# Designing a two-helix minibinder against a RelE/ParE family toxin

The site on this type II toxin-antitoxin system RelE/ParE family toxin, from Bacillales, posed a problem of mixed chemistry. Hydrophobic side chains on its strands lay beside loops rich in charged groups, so a binder had to cover the former while accommodating the latter.

Target sequence: MYRFSIEDQDWILRFSPNIQIGTEVKQAIISSILQLGKDLPLYSHGESFIIMNDQLGIIIFNVEKIPSMILTVSNIVTENNWYIQKNLTIKRYLKE

Starting design, an 84-residue minibinder: GLTEEDFEEFVKRKMSKFFKKLRKVKRKMKREIREAVKGVSSELERRIKRHKVERKVFDIVMSMYDEVEEKIEEKEEKLEESQQ

The predicted pose of the binder on its target:
């Protein structure tokens, strides 16, 4: 769990339980979120969105704003790592 | 029958095609954003217009990914059947 502030709003970053990533990937995701800057408040409660990252592929987020502002990484889809083979496992776990 | 190696090659092929399409979608989105904000002087209005284009594109990308994931899941079921 990671806490950050954008536009005087306090946010919590969470990762879905089956996402297993190292510190370097976590930092790249955090950097991508901070680059959204003033655009982050434009997303609505319950909305999902994507950051397309040249090195990571697609990072899929779910937005919650009630009662707290939470940004959840629900999936990371890459071309060349074990997460491609784990996407089905991650989706199956979330359905349980 | 279908082996784990066959499945892995199928997944790699499908994901490679997906990312090729994704790069084309990303380029199209950048062009659409440039056109949507062209001549707009308000920073807030530019951000809203960019956001609308991004939302449309993200829905398309999610639909593309869901189709690929469905085909991979179907192929995984066939692999499990072949191993019984």
């Amino acid at each position: 769990m990671y806490r950050f502030s954008i536009e005087d709003q306090d946010w919590i970053l969470r990762f879905s339980p089956n996402i297993q990533i190292g510190t370097e990937v976590k930092q790249a995701i955090i950097s991508s979120i901070l680059q959204l800057g003033k655009d982050l408040p434009l997303y609505s409660h319950g909305e999902s969105f994507i950051i397309m990252n040249d090195q990571l592929g697609i990072i899929i987020f779910n937005v919650e704003k009630i009662p707290s502002m939470i940004l959840t990484v629900s999936n990371i889809v890459t071309e060349n790592n074990w997460y491609i083979q784990k996407n089905l496992t991650i989706k199956r776990y979330l359905k349980e | 029958g279908l082996t784990e190696e066959d499945f892995e090659e199928f997944v790699k092929r499908k994901m490679s095609k997906f990312f090729k399409k994704l790069r084309k979608v990303k380029r199209k989105m950048k062009r659409e954003i440039r056109e949507a904000v062209k001549g707009v002087s308000s920073e807030l209005e530019r951000r809203i217009k960019r956001h609308k284009v991004e939302r449309k594109v993200f829905d398309i990308v999610m639909s593309m990914y869901d189709e690929v994931e469905e085909k991979i899941e179907e192929k995984e079921e066939k692999l499990e059947e072949s191993q019984q």

All structures and binding effects here were model predictions, and experiments might show otherwise. Each round was made from the best design so far and compared with it. Mutated residues always belong to the binder, and the partners they touch belong to the target.

## 1. Positions 43 and 69

The first round put aspartate in place of Glu43 and glutamine in place of Glu69, two second-helix residues without steady target contacts. The pair was predicted to be neutral, and the starting design was kept. Asp43 only grazed Lys38 and Gln69 found no partner, so these conservative changes probably had little to act on.

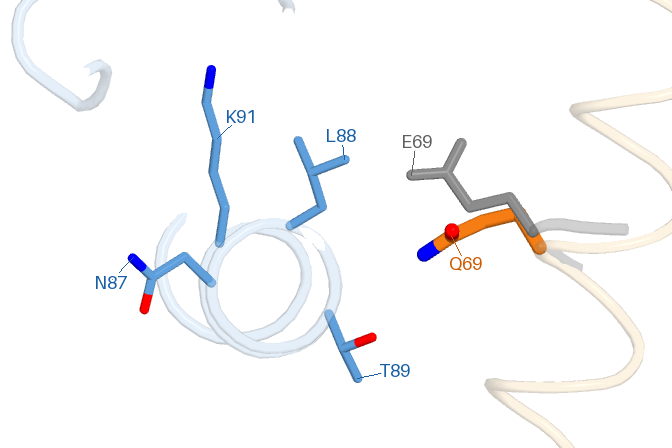
Glutamine in place of Glu69 near the target's Asn87, Leu88, Thr89 and Lys91, with the old side chain gray, the new one orange and target residues blue. The close-ups each come from a single predicted structure, whose polar contacts are dashed; the text follows the consensus of the predictions, so the two can differ.

## 2. Positions 18 and 19

On the first helix, tryptophan went in place of Phe18, which lay against Ile58, and leucine in place of Phe19, which covered Val77, Thr78 and Glu79. Predicted affinity fell sharply. The model could not place the variant reliably. Reshaping two neighbouring hydrophobic contacts may have spoiled the fit, though neither mutation could be blamed alone.

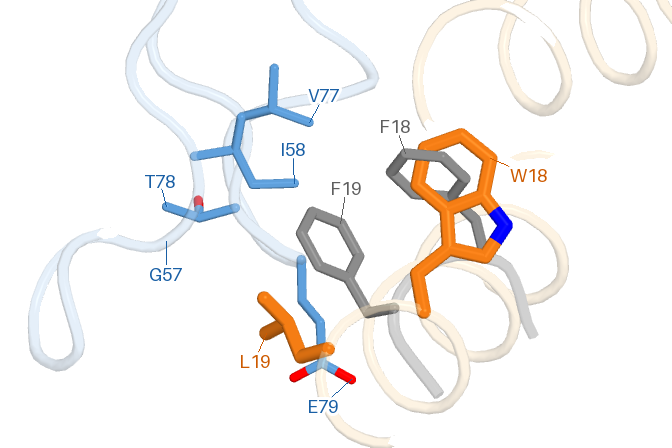
Tryptophan in place of Phe18 and leucine in place of Phe19, with the target's Ile58, Val77, Thr78 and Glu79.

## 3. Position 76

The only mutation was histidine in place of Glu76, a second-helix residue with no lasting target contact. It was predicted to be strongly deleterious. No dependable binding mode emerged, which the contacts did not explain.

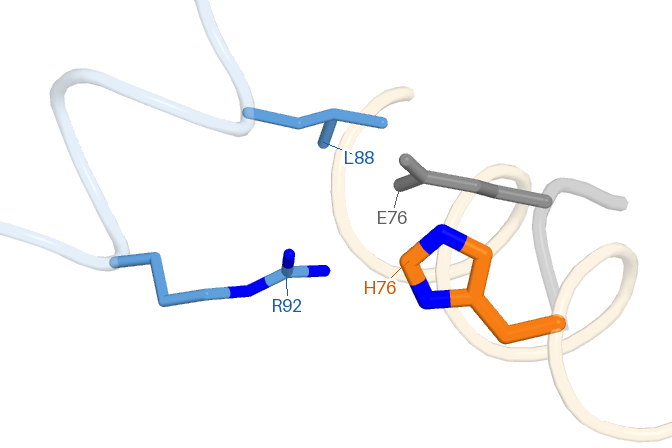
Histidine in place of Glu76, near the target's Leu88 and Arg92.

## 4. Positions 22, 43, 55 and 73

Phenylalanine went in place of Leu22, which rested on Met52 and Ile58, and glycine in place of Arg55, which formed a salt bridge with Glu47. Asparagine in place of Glu43 and methionine in place of Glu73 changed residues without steady partners.

The variant was far less likely to bind, by the model, and its position on the target was uncertain. The ring may have crowded position 22, while glycine removed a charge pair and tends to weaken helices.

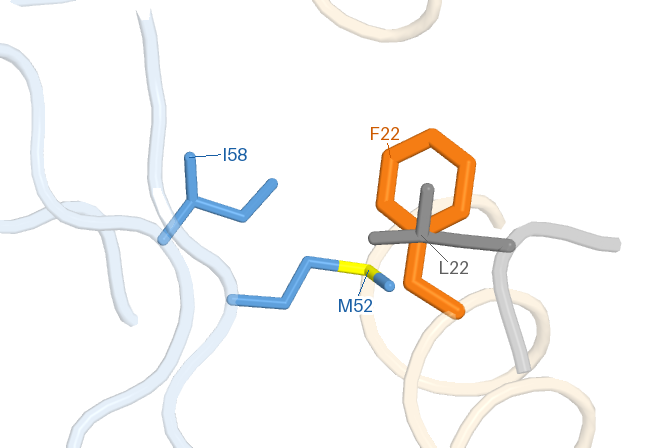
Phenylalanine in place of Leu22, beside the target's Met52 and Ile58.

## 5. Positions 11 and 22

This round put alanine in place of Val11, which had no steady partner, and valine in place of Leu22, which touched Met52 and Ile58. Predicted affinity rose, and the variant became the best design so far.

Val22 kept both contacts, while Ala11 made none. The binder's Lys26 and Arg47 gained hydrogen bonds to the target backbone at Met52 and Lys38, respectively. Smaller side chains may have let the helices settle closer, consistent with the earlier phenylalanine result, but neither mutation was tested alone.

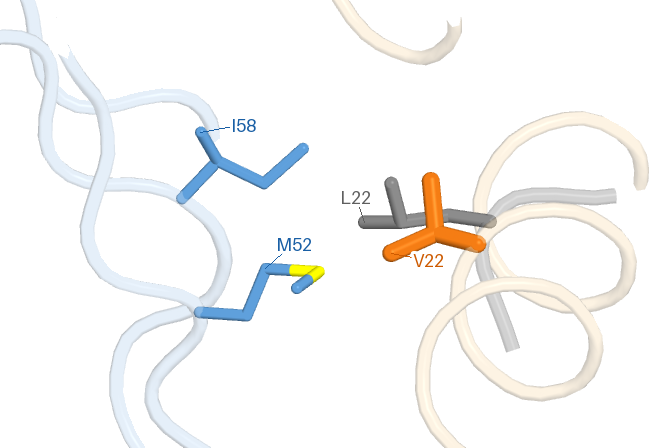
Valine in place of Leu22, beside the target's Met52 and Ile58.

## 6. Position 58

Isoleucine went in place of Phe58, whose ring reached from the second helix onto the strand residues Ser48, Phe49 and Ile50. This was expected to reduce affinity greatly, and the model found no convincing complex. A short, branched side chain probably could not cover the strand as a flat ring did.

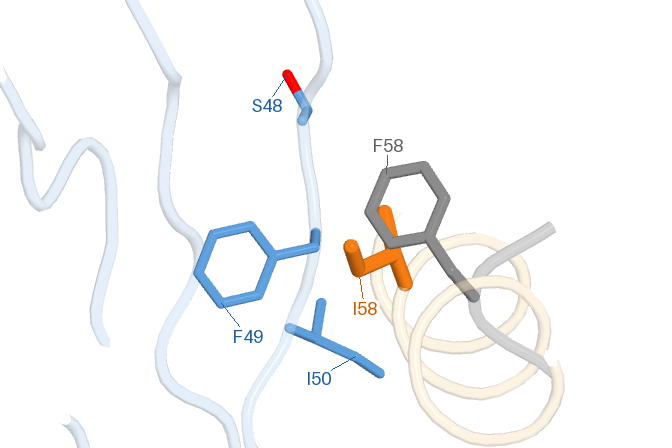
Isoleucine in place of Phe58, with the target's Ser48, Phe49 and Ile50.

## 7. Position 19

Next came methionine in place of Phe19, which by then touched Gly57, Ile58, Val77, Thr78 and Glu79. The mutation was predicted to be beneficial and was carried forward.

Met19 retained Ile58, Thr78 and Glu79, while the binder's Ala11 reached Trp82 and its Met15 reached Glu79. A flexible, unbranched chain may have seated the first helix better than a rigid ring or the branched leucine of round 2.

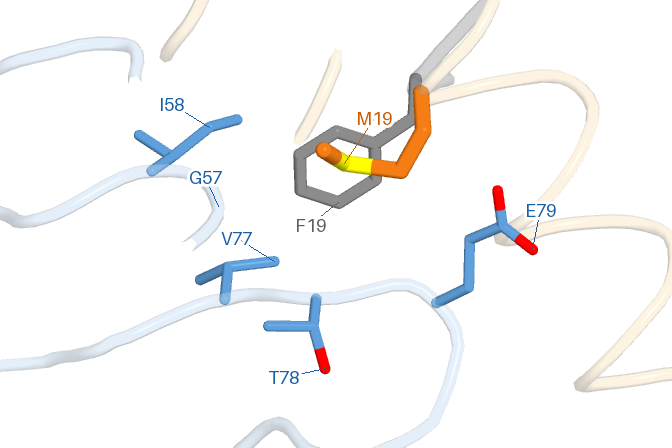
Methionine in place of Phe19, among the target's Gly57, Ile58, Val77, Thr78 and Glu79.

## 8. Positions 69 and 76

Glutamine went in place of Glu69, now touching Ile84, and histidine in place of Glu76, now paired with Lys91 and resting on Tyr93. The combination was predicted to be severely damaging and left the binder without a reliable placement. Lost contacts were a doubtful explanation, since His76 had also fared poorly when Glu76 had none.

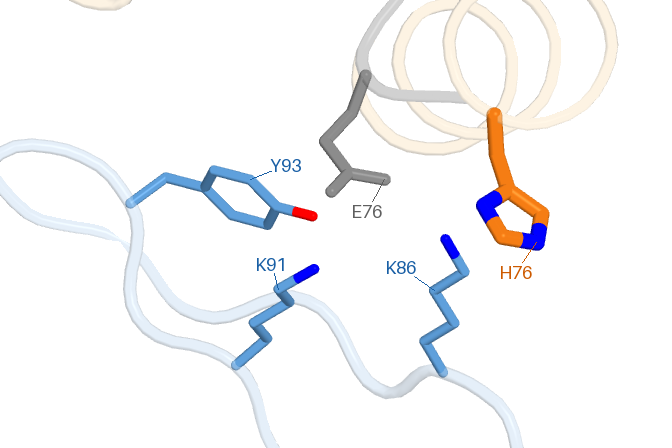
Histidine in place of Glu76, near the target's Lys86, Lys91 and Tyr93.

## 9. Positions 26 and 80

The mutations were methionine in place of Lys26 and alanine in place of Glu80. Lys26 lay along Met52, hydrogen-bonded to its backbone and formed a salt bridge with Asp54; Glu80 had no steady partner. Predicted affinity dropped steeply.

Met26 touched Ile50 and Met52 but could make neither polar interaction, and Ala80 made no contact. The binder's Val22 and Met29 also left Met52, suggesting that the lysine had helped hold the first helix in position.

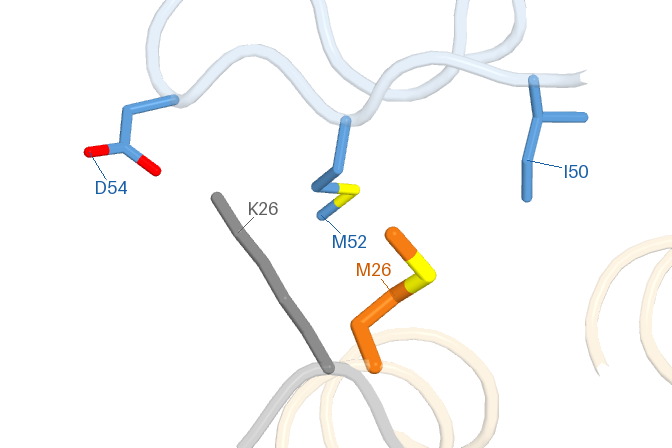
Methionine in place of Lys26, with the target's Ile50, Met52 and Asp54.

## 10. Positions 8, 47, 55 and 58

Aspartate went in place of Glu8, which touched Leu94, and tyrosine in place of Arg47, which lay against the like-charged Lys38. Glycine in place of Arg55 changed a partner of Glu47 and the Ser48 backbone, and tyrosine in place of Phe58 changed the ring over Ser48, Phe49 and Ile50.

The set was predicted to be highly deleterious, with no trustworthy docking. Three second-helix contacts had changed together, so the cause could not be isolated.

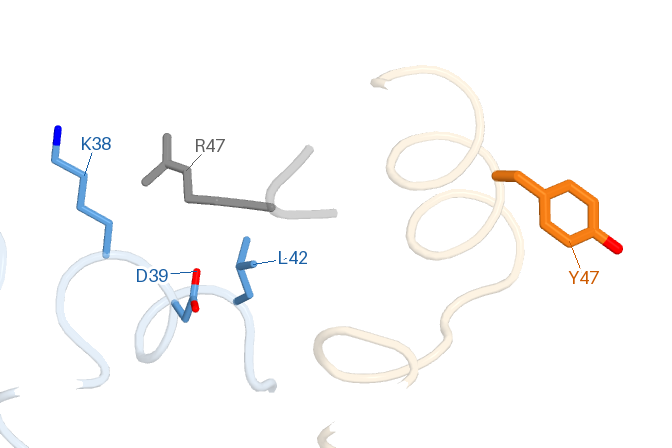
Tyrosine in place of Arg47, near the target's Lys38, Asp39 and Leu42.

## 11. Positions 16, 47, 51 and 73

This variant had tryptophan in place of Ser16, which grazed Glu79, and histidine in place of Glu73, which brushed Ile84 and Lys86. It also had phenylalanine in place of Arg47, next to Lys38, and isoleucine in place of His51, which sat on Leu42 and Tyr43. By the model, it was much less likely to bind.

Trp16 lay on Glu79, Phe47 met Asp39 and Leu42, Ile51 kept only Tyr43, and His73 had no partner. Hydrophobic groups beside carboxylates may have been a poor match.

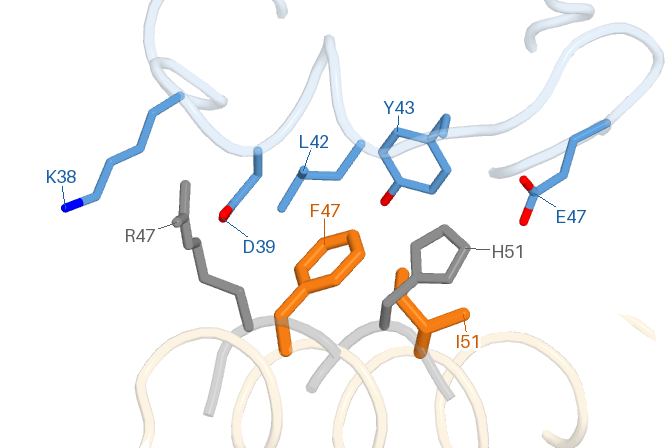
Phenylalanine in place of Arg47 and isoleucine in place of His51, with the target's Lys38, Asp39, Leu42 and Tyr43.

## 12. Positions 25, 43, 63 and 76

Isoleucine in place of Val25 and glycine in place of Ser63 changed residues with no steady partners. Aspartate went in place of Glu43, which skimmed Lys38, and histidine in place of Glu76, which engaged Lys91 and Tyr93. Together they were expected to enhance affinity, and all four entered the best design so far.

Asp43 formed a salt bridge with Lys38, His76 rested on Ile90, and the other two made no contact. The charge pair may have helped, although Asp43 had brought no gain in round 1. His76 had appeared in two heavy losses, so its effect seemed to depend on the surrounding sequence.

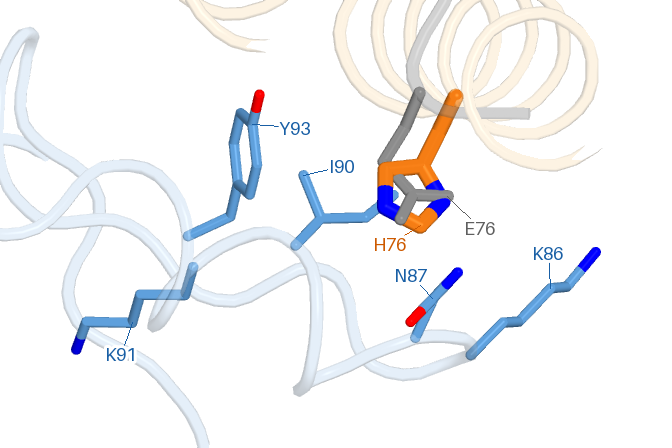
Histidine in place of Glu76, near the target's Lys86, Ile90, Lys91 and Tyr93.

## 13. Positions 12 and 23

Histidine went in place of Lys12 and proline in place of Arg23, neither of which had a steady target contact. Predicted affinity fell. His12 hydrogen-bonded to Asn80 and the Glu79 backbone, while Pro23 touched nothing on the target. Proline disrupts a helix's backbone hydrogen bonding, which probably outweighed the new contacts.

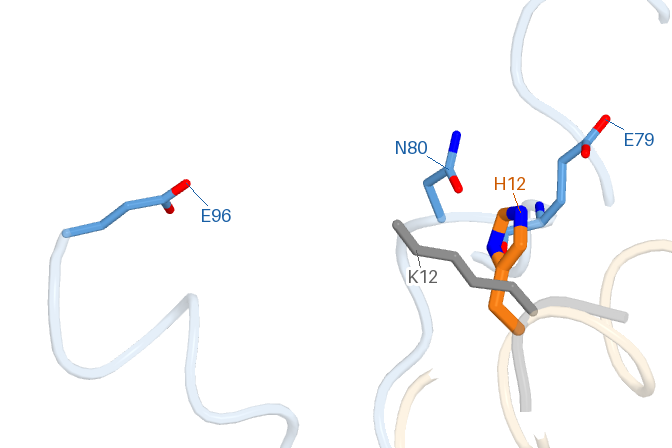
Histidine in place of Lys12, near the target's Glu79, Asn80 and Glu96.

## 14. Position 5

This round put methionine in place of Glu5, which lay away from the target on the first helix. The mutation was predicted to be very damaging. Met5 made no contact either. The binder's Phe58 lost Ser48 amid other small shifts, but these did not explain so large an effect.

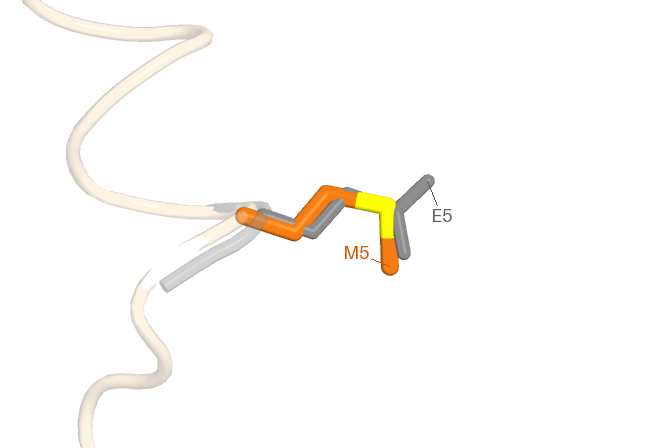
Methionine in place of Glu5, with no target residue close enough to be drawn.

## 15. Positions 50, 58, 73 and 79

Glutamine went in place of Arg50, a salt-bridge partner of Asp39, and leucine in place of Phe58, which covered Ser48, Phe49 and Ile50. With them came tyrosine in place of Glu73, which touched Ile84, and phenylalanine in place of Leu79, which had no partner. A large reduction in affinity was expected.

Leu58 kept all three neighbours, but the other new residues made no steady contacts. The lost salt bridge and leucine's smaller surface were both plausible causes.

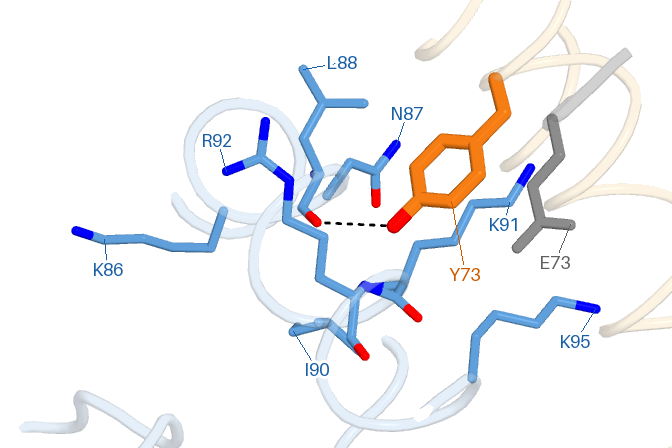
Tyrosine in place of Glu73, near the target's Lys86, Asn87, Leu88 and Ile90.

## 16. Positions 11, 54, 61 and 76

Arginine went in place of Ala11, which touched Trp82, and alanine in place of Glu54, which sat near the like-charged Asp39. Alanine in place of Val61 and phenylalanine in place of His76 changed the partners of Ile50 and Ile90, respectively.

Predicted affinity plunged, and the model could not settle on a complex. Crowding at Trp82 or thinner cover over Ile50 may have outweighed any relief of repulsion.

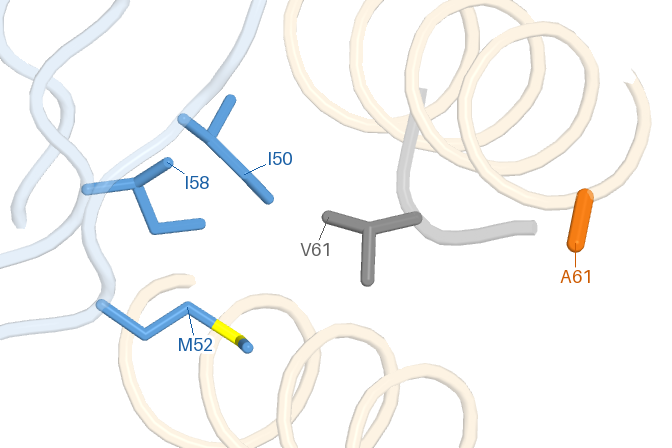
Alanine in place of Val61, near the target's Ile50, Met52 and Ile58.

## 17. Positions 7 and 73

The round combined glutamine in place of Phe7, which had no steady partner, with tryptophan in place of Glu73, which touched Ile84. The pair was predicted to be strongly deleterious.

Gln7 hydrogen-bonded to Tyr93, and Trp73 spread over Ile84, Lys86 and Thr89, although the binder's Met15 left Glu79. The added contacts did not account for the result; Phe7 may have supported the binder's own fold.

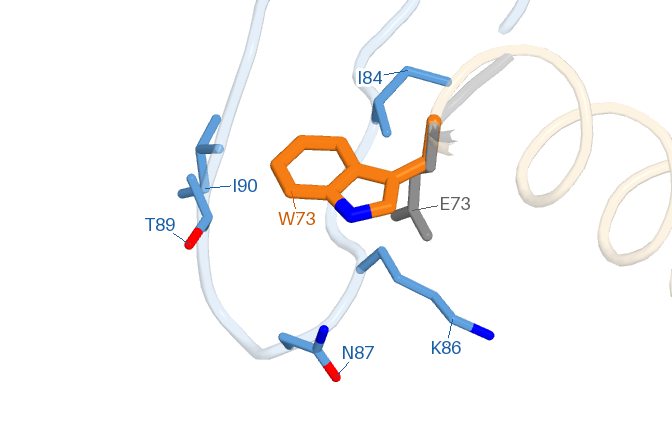
Tryptophan in place of Glu73, with the target's Ile84, Lys86 and Thr89.

## 18. Positions 29, 34, 54 and 69

Glutamine went in place of Met29, which lay on Met52, and glutamate in place of Arg34, which had no partner. Arginine went in place of Glu54, near Asp39, and glutamine in place of Glu69, which touched Ile84 and hydrogen-bonded to the Lys86 backbone. The set was predicted to be advantageous and became the best design so far.

Arg54 rested on Leu36 and formed a salt bridge with Asp39, while the binder's Arg47 and Arg55 paired with Glu7 and Glu47. Gln29 only brushed Met52, and Glu34 and Gln69 made no contacts. Turning repulsion into attraction at Asp39 was a likely reason, though it was not tested alone.

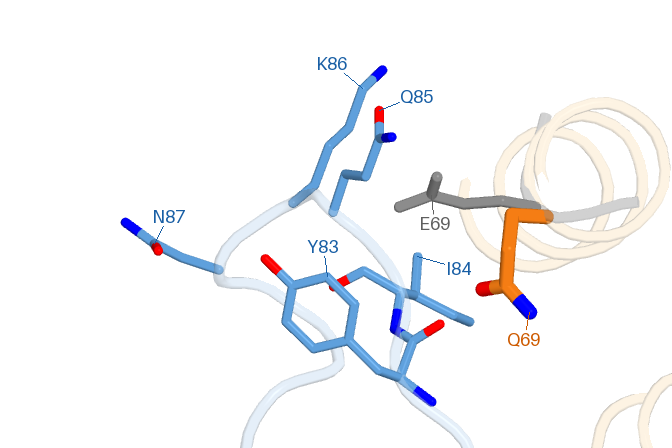
Glutamine in place of Glu69, near the target's Ile84, Gln85 and Lys86.

## 19. Positions 8, 26, 48 and 50

Aspartate went in place of Lys26, which touched Met52 and paired with Asp54, and threonine in place of Arg50, which paired with Asp39. Glycine went in place of Glu8, by then without a partner, and threonine in place of Ile48, which grazed Leu42. The model judged the variant less likely to bind, and it was dropped.

Asp26 stayed on Met52 but faced Asp54 with the same charge, Thr50 scarcely reached Asp39, and Gly8 and Thr48 made no contacts. Losing two salt bridges to target aspartates probably contributed.

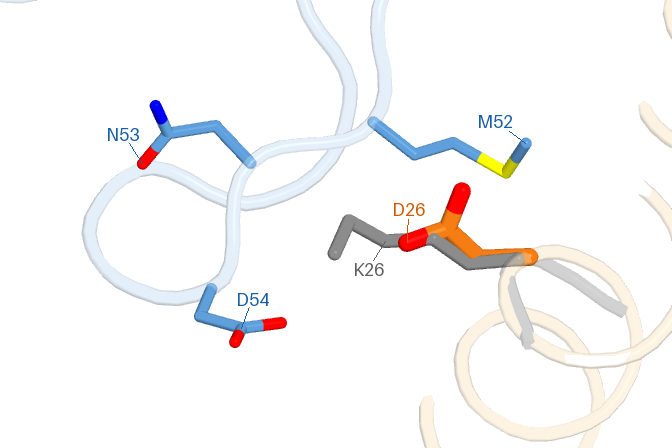
Aspartate in place of Lys26, beside the target's Met52, Asn53 and Asp54.

## The final design and what the target favored

The best design overall came from round 18 and carried the mutations of rounds 5, 7, 12 and 18. It was far more likely to bind than the start, by the model, and its predicted interface was confident.

Final sequence: GLTEEDFEEFAKRKMSKFMKKVRKIKRKQKREIEEAVKGVSSDLERRIKRHKVRRKVFDIVMGMYDEVQEKIEEKHEKLEESQQ

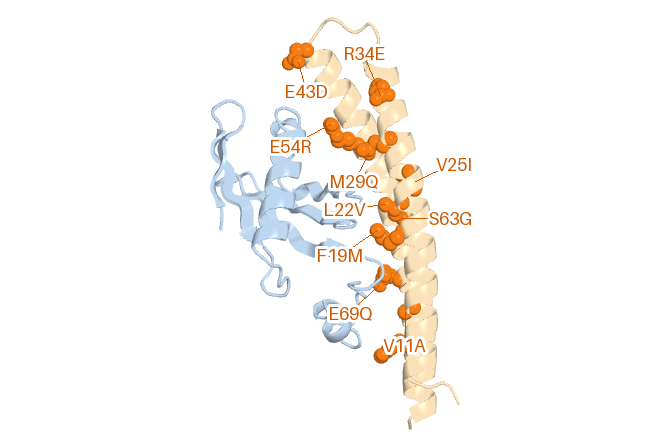
The final complex, with the target pale blue, the binder pale orange and side chains that differ from the start as orange spheres.

The predictions favored a hydrophobic centre with carefully sized side chains. On the binder's first helix, Phe18, flexible Met19 and small Val22 covered the target's Ile58 and nearby residues, while Ala11 and Met15 met its Trp82. On the second, Phe58, Val61, Met62 and Tyr65 covered the target's strands, and His51 sat on its Leu42 and Tyr43. Every variant that replaced the binder's Phe58 fared much worse.

Around that centre, the predictions favored long, positive side chains facing the target's acids: Lys26 with Asp54, Arg23 with Glu79, Arg47 with Glu7, Arg50 and Arg54 with Asp39, and Arg55 with Glu47. They argued against removing these charges, placing proline or glycine at those positions, or adding bulk at binder positions 11, 22 and 73, although most of that evidence came from combined mutations. Extra contacts alone did not ensure higher predicted affinity.